Q: What is the target?

A: A protein containing an ArsR-type helix-turn-helix domain. The binder is an 84-residue minibinder.

Q: I have the sequences.

Target: MINQVDFFKCLSDQTRLNILKLVLNKQNICVCELTEQLELSQPKISRHLALLRTHGVLLDERKGQWVYYSLNPDLPVWALDILKVIENDESETRIKQQDQLFITTTCCD

Starting binder: SVEALIAELAELVRTEGPEAGFDRWLERVRPAVLAMSDAELERLNRESREYRRAYVEENPEYWKFFFWANYRFQLLVRAWRAAQ

Here is the predicted structure of the unmutated complex.
């Protein structure tokens, strides 16, 4: 079970917050979609994904030749409380304005 | 039993749709959940998750509803037990 300190460490980075906001809006997302949406290099995105996966915030699943990431549905209720607040925050407007979840039209699909 | 509750969930989802069916199921399971041991509840949580995962695999438009449905269920169980 992830402890609160480790969970907040996972959230205390703007890139990781942006990853989480995107994953909150799409069931599965791959590295290529994240690099496109966040305009960051694949090594940088992969490093953040590894940290989120290692602490159990994200799960990964291989589908054919691609690895997809999704939120861990078994996160404790207090962590889900925090993610719900992040999902409802007004800063979502910037991500929603930026793409409105056009992730479904990118390279991994 | 856990099996009976999952079968009821599946039937309600089939007849009323996933959103209304799950909401109706939540209204019905309180007495059974309050009678459960922690181990039985953990099994119910695991098996309902498997059901929801399978449903979303065939009906991906409901992925977000069922992701947060588990959260809603956990909050209700906590509230029900606190009210005892």
């Amino acid at each position: 079970m992830i402890n609160q300190v480790d969970f907040f460490k996972c959230l205390s980075d703007q890139t990781r917050l942006n990853i989480l906001k995107l994953v909150l809006n799409k069931q599965n997302i791959c590295v290529c979609e994240l690099t496109e949406q966040l305009e960051l290099s694949q090594p940088k995105i992969s490093r953040h994904l590894a940290l989120l996966r290692t602490h159990g915030v994200l799960l990964d699943e291989r589908k054919g030749q691609w690895v997809y990431y999704s939120l861990n549905p078994d996160l404790p209720v207090w962590a889900l409380d925090i993610l719900k607040v992040i999902e409802n925050d007004e800063s979502e407007t910037r991500i929603k304005q930026q793409d409105q979840l056009f992730i479904t039209t990118t390279c991994c699909d | 039993s856990v099996e009976a509750l999952i079968a009821e969930l599946a039937e309600l989802v089939r007849t009323e749709g996933p959103e209304a069916g799950f909401d109706r199921w939540l209204e019905r399971v309180r007495p059974a959940v309050l009678a459960m041991s922690d181990a039985e509840l953990e099994r119910l949580n695991r098996e309902s998750r498997e059901y929801r995962r399978a449903y979303v695999e065939e009906n991906p438009e409901y992925w977000k509803f069922f992701f947060w449905a588990n959260y809603r269920f956990q909050l209700l169980v906590r509230a029900w037990r606190a009210a005892q």

Where do they meet?

A: The binder's third and fourth helices face target residues around Leu24 to Gln27 and Leu71 to Glu87. All structures and effects described here come from computation, not experiment.

Q: What about P60H with W63H? The binder's loop residue Pro60 grazes target Gln27, and Trp63, in the fourth helix, rests against Asn25, Lys26 and Gln27.

A: Predicted affinity decreases sharply, and no reliable pose emerges. Histidine may cover too little of that patch, though either replacement could be responsible.

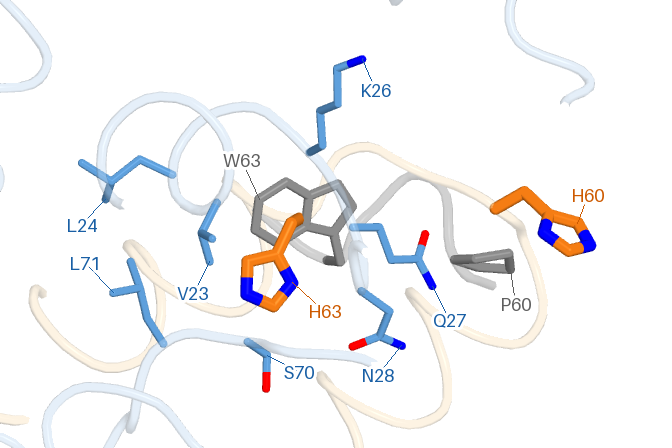
W63H and P60H near target Leu24, Lys26 and Gln27, with old side chains gray, new ones orange and target residues blue. In every panel, a dashed line is a polar contact in that particular model; only those that persist from model to model count as bonds in the text.

Q: And Y71K? Tyr71, in the fourth helix, lies against target Val77, Leu80 and Asp81, hydrogen-bonding to the last.

A: The modelled interaction gets much weaker, with no dependable placement. This parent apparently needs the ring's packing.

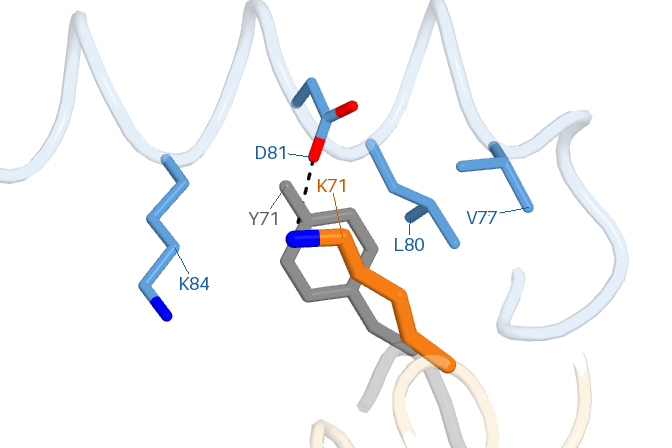
Y71K beside target Val77, Leu80, Asp81 and Lys84.

Q: What does L75H do? Leu75, a turn further along, touches target Val77.

A: Predicted binding is improved, and this becomes the parent. His75 keeps Val77 and adds a hydrogen bond to Asp81, which leucine cannot make and which probably explains the gain. Binder Trp68 also reaches target Leu24.

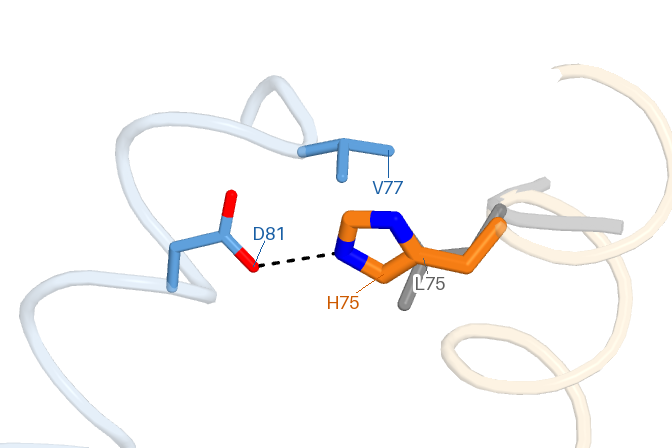
L75H with target Val77 and Asp81.

Q: How about W63F, Y71K and R78E? Trp63 covers target Asn25 to Gln27, Tyr71 meets Leu80 and Asp81, and Arg78, in the same helix, touches Val77.

A: The combination is computed to be strongly unfavorable and has no trustworthy pose. Losing the tyrosine ring is again a plausible cause, but it is not isolated.

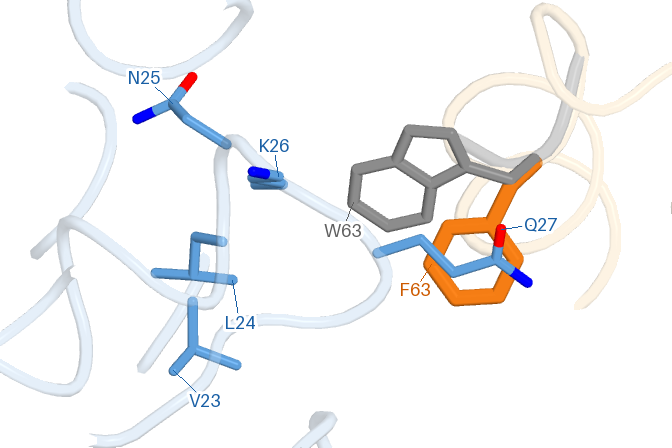
W63F, overlaid on the parent's pose, near target Val23 to Gln27.

Q: And E3L with W63F? Glu3, in the first helix, has no steady target contact, while Trp63 lies on Asn25 to Gln27.

A: Predicted affinity increases, and both replacements carry forward. Leu3 stays out of the interface. Phe63 keeps the old contacts and adds target Leu24, so the smaller ring may fit better, though its share is uncertain. Binder Arg53 and Val56 gain Gln27, and Arg49 picks up Pro73 as Phe67 loses it.

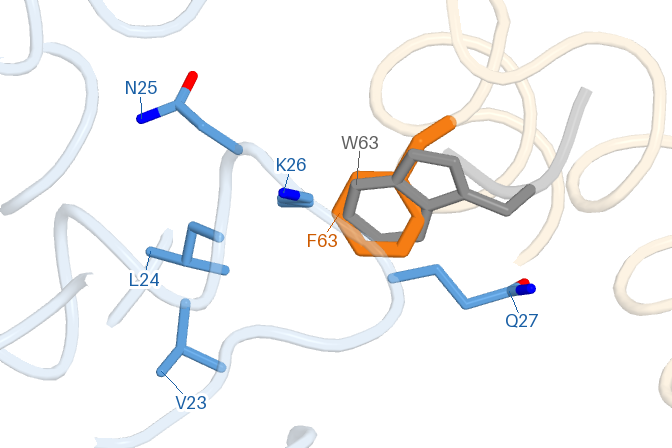
W63F against target Val23 to Gln27.

Q: What of R53K, V56I and F63Y? In the third helix, Arg53 makes a backbone hydrogen bond with target Gln27 and Val56 leans on it. Phe63 spans Leu24 to Gln27.

A: The modelled interaction gets weaker. Lys53 makes no steady contact, Ile56 only brushes Gln27, and binder Arg49 loses Pro73. Tyr63 trades Leu24 packing for a hydrogen bond to the Val23 backbone, which seemingly cannot offset the losses.

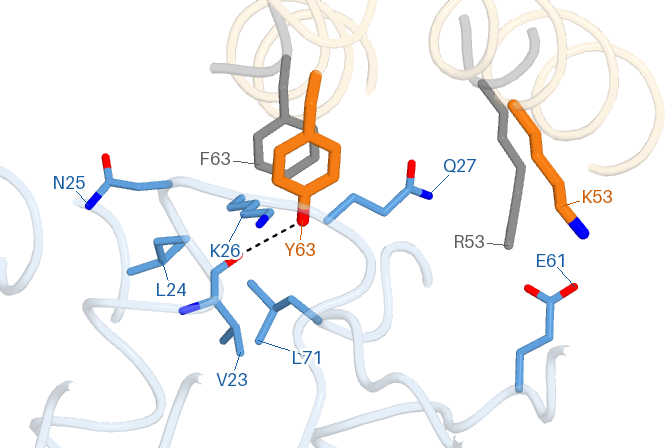
F63Y and R53K near target Val23 to Gln27.

Q: And R53Q, F63I and Y71F? Arg53 bonds to target Gln27, Phe63 covers Leu24 to Gln27, and Tyr71 contacts Leu80 and hydrogen-bonds to Asp81.

A: Predicted binding is greatly reduced, leaving the pose uncertain. Removing both an aromatic ring and the hydroxyl that meets Asp81 may undermine two patches at once.

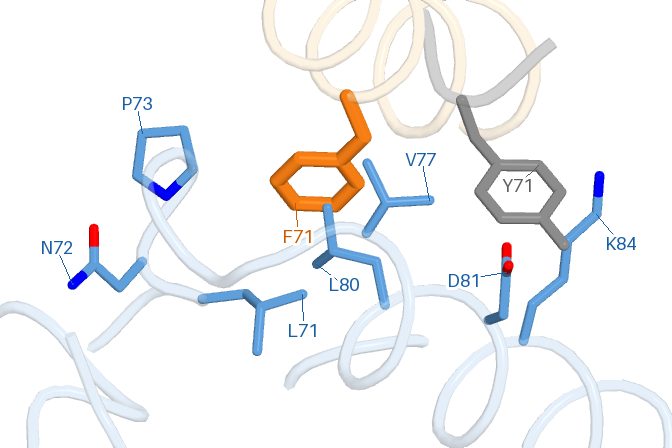
Y71F near target Val77, Leu80 and Asp81.

Q: How do R53Q, F67M and W68F fare? Arg53 holds target Gln27. In the fourth helix, Phe67 contacts Leu24, Leu71 and Leu80, while Trp68 touches Leu24 and Lys84 and hydrogen-bonds to Glu87.

A: Predicted affinity decreases steeply, without a credible pose. Phenylalanine lacks tryptophan's hydrogen-bond donor and methionine is more flexible than a ring, so several losses may combine.

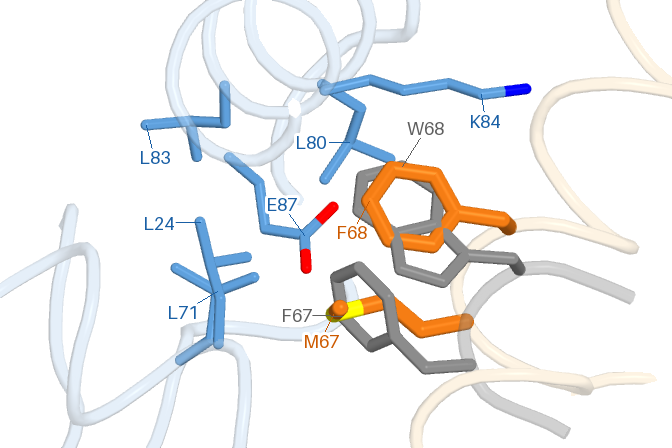
W68F and F67M among target Leu24, Leu71, Leu80 and Glu87.

Q: What about Y71K, R72D and R78E? Tyr71 meets target Leu80 and Asp81, its neighbor Arg72 has no steady contact, and Arg78 touches Val77.

A: This variant is computed to be favorable and becomes the parent. Lys71 still lies against Leu80 and forms a salt bridge with Asp81. Asp72 makes no steady contact and Glu78 just skims Val77, while binder Trp68 gains Leu83 and Gln74 gains Val77.

Q: Why does lysine fare differently here?

A: Relative to the earlier variant with Lys71 and Glu78, only Leu3 and Asp72 are new. Lysine's effect seems to depend on its background, in a way the contacts don't explain.

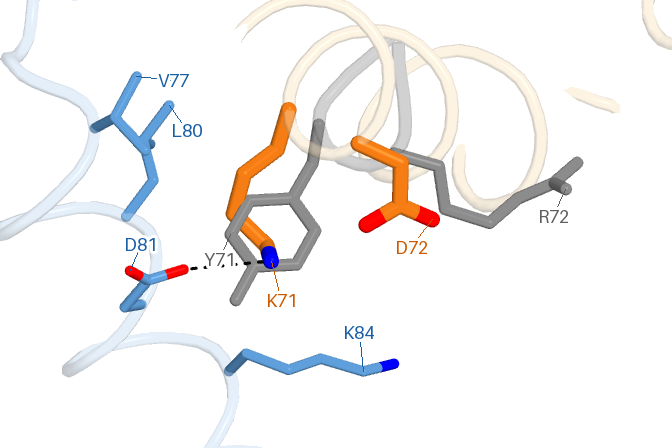
Y71K and R72D near target Leu80, Asp81 and Lys84.

Q: And W68Y? Trp68 sits against target Leu24, Leu80, Leu83, Lys84 and Glu87, hydrogen-bonding to the glutamate.

A: The modelled interaction gets far weaker, and no convincing pose remains. A single ring probably cannot span that surface while placing a donor as tryptophan does.

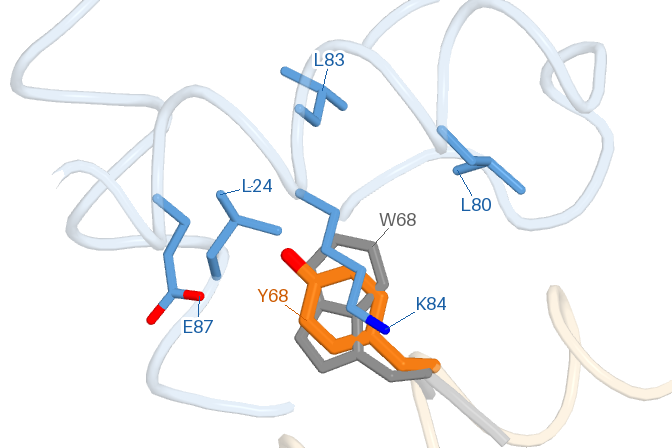
W68Y with target Leu24, Leu80, Leu83, Lys84 and Glu87.

Q: What happens with R49Y, K71Y and E78W? Arg49, in the third helix, touches target Pro73 and pairs with Asp74. Lys71 pairs with Asp81, and Glu78 grazes Val77.

A: Predicted binding is greatly reduced. Tyr49 keeps Pro73, Tyr71 hydrogen-bonds to Asp81 and reaches Lys84, and Trp78 rests on Val77. Both salt bridges are gone, which likely outweighs the added packing and a new bridge from binder Glu57 to target Lys63. Binder Trp68 also loses Leu24, and Gln74 loses Val77.

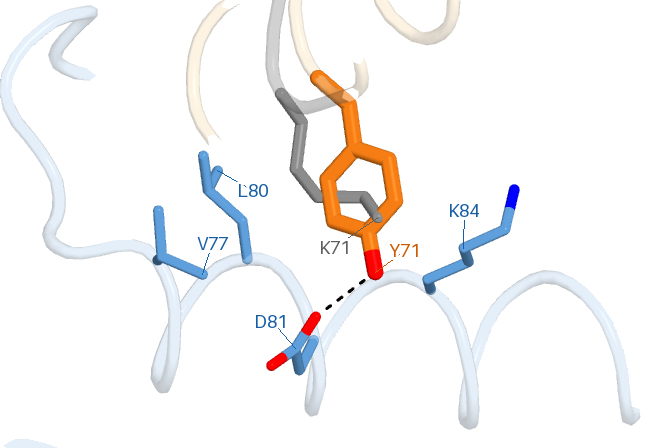
K71Y beside target Val77, Leu80, Asp81 and Lys84.

Q: And K64L with F67M? Lys64, in the fourth helix, hydrogen-bonds to target Asn25 and forms a salt bridge with Glu87. Phe67 contacts Leu24, Leu71 and Leu80.

A: The pair is computed to be highly unfavorable, with no settled pose. Leucine can make neither polar link, and methionine may fill the leucine patch poorly.

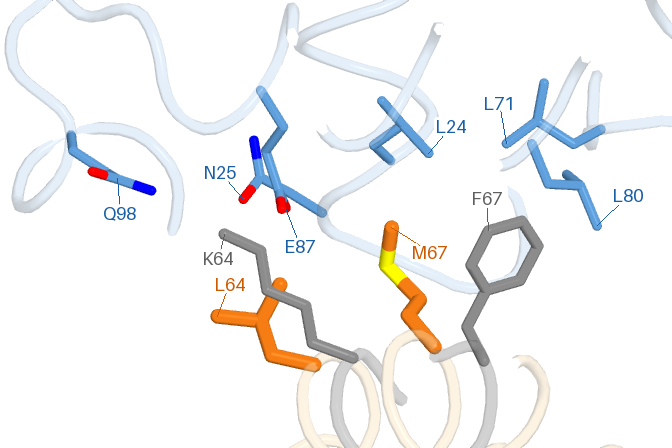
K64L and F67M, overlaid on the parent's pose, near target Leu24, Asn25, Leu80 and Glu87.

Q: How about F63N, F67W and H75N? Phe63 covers target Leu24 to Gln27, Phe67 meets the three leucines, and His75 touches Val77 and bonds to Asp81.

A: Predicted affinity decreases markedly, and the placement is unreliable. The asparagines offer less packing surface and tryptophan may crowd the leucines, but their effects cannot be separated.

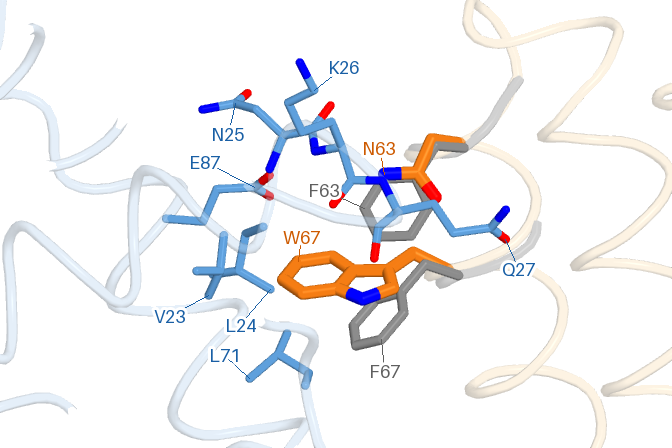
F67W and F63N, overlaid on the parent's pose, near target Leu24, Gln27 and Leu71.

Q: And F63L alone? Phe63 lies along target Leu24 to Gln27.

A: The modelled interaction gets much weaker, with no reliable pose. Hydrophobicity alone appears insufficient, and the patch probably needs a broad, flat ring.

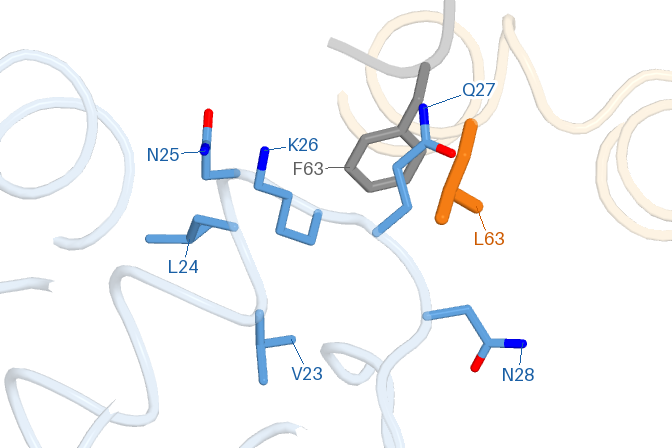
F63L near target Val23 to Asn28.

Q: What of R53Q, E57Q and F67Y? Arg53 and Glu57, both in the third helix, hydrogen-bond with target Gln27, and Phe67 sits among the leucines.

A: Predicted binding is sharply reduced, and the pose is doubtful. A hydroxyl may be costly among leucines, or the hold on Gln27 may loosen.

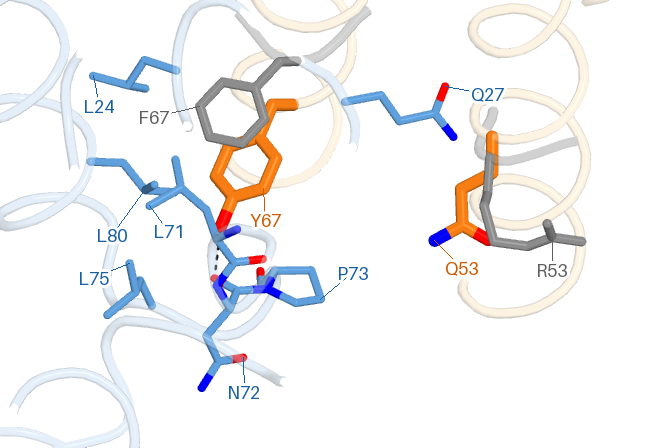
F67Y and R53Q near target Leu24, Gln27, Leu71 and Leu80.

Q: And E57K with E78D? Glu57 hydrogen-bonds to target Gln27, and Glu78 skims Val77.

A: Predicted affinity decreases. Lys57 only brushes Gln27 and Asp78 has no steady contact, so the lost hydrogen bond is the likelier cause.

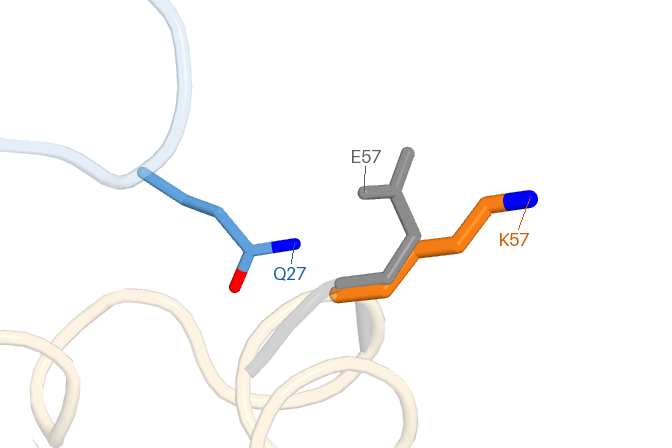
E57K beside target Gln27.

Q: Which design is best overall?

A: The one carrying E3L, W63F, Y71K, R72D, L75H and R78E. Its predicted binding is greatly improved over the start, and its modelled interface is confident.

Final binder: SVLALIAELAELVRTEGPEAGFDRWLERVRPAVLAMSDAELERLNRESREYRRAYVEENPEYFKFFFWANKDFQHLVEAWRAAQ

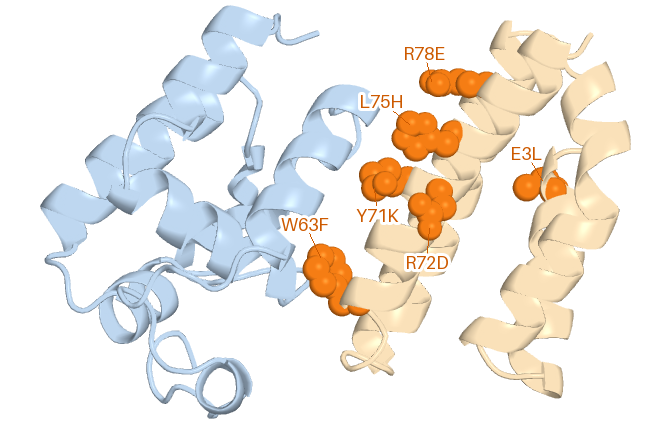
The final complex, with the target pale blue, the binder pale orange and side chains that differ from the start as orange spheres.

Q: What does this target want from a binder?

A: The predictions favor an aromatic core on the binder: Phe63 along target Leu24 to Gln27, Phe67 among the leucines, and Trp68 reaching from Leu24 to Glu87. Around it they favor partners for the target's acids: Arg49 for Asp74, Lys64 for Glu87, and His75 and Lys71 for Asp81, with Lys71 helping only in a suitable background. Arg53, Val56 and Glu57 hold Gln27.

They disfavor leucine at binder position 63 and tyrosine at 68. Variants that replace Phe67 or give up the salt bridges or Gln27 bonds also fare worse, though that evidence comes from combined replacements.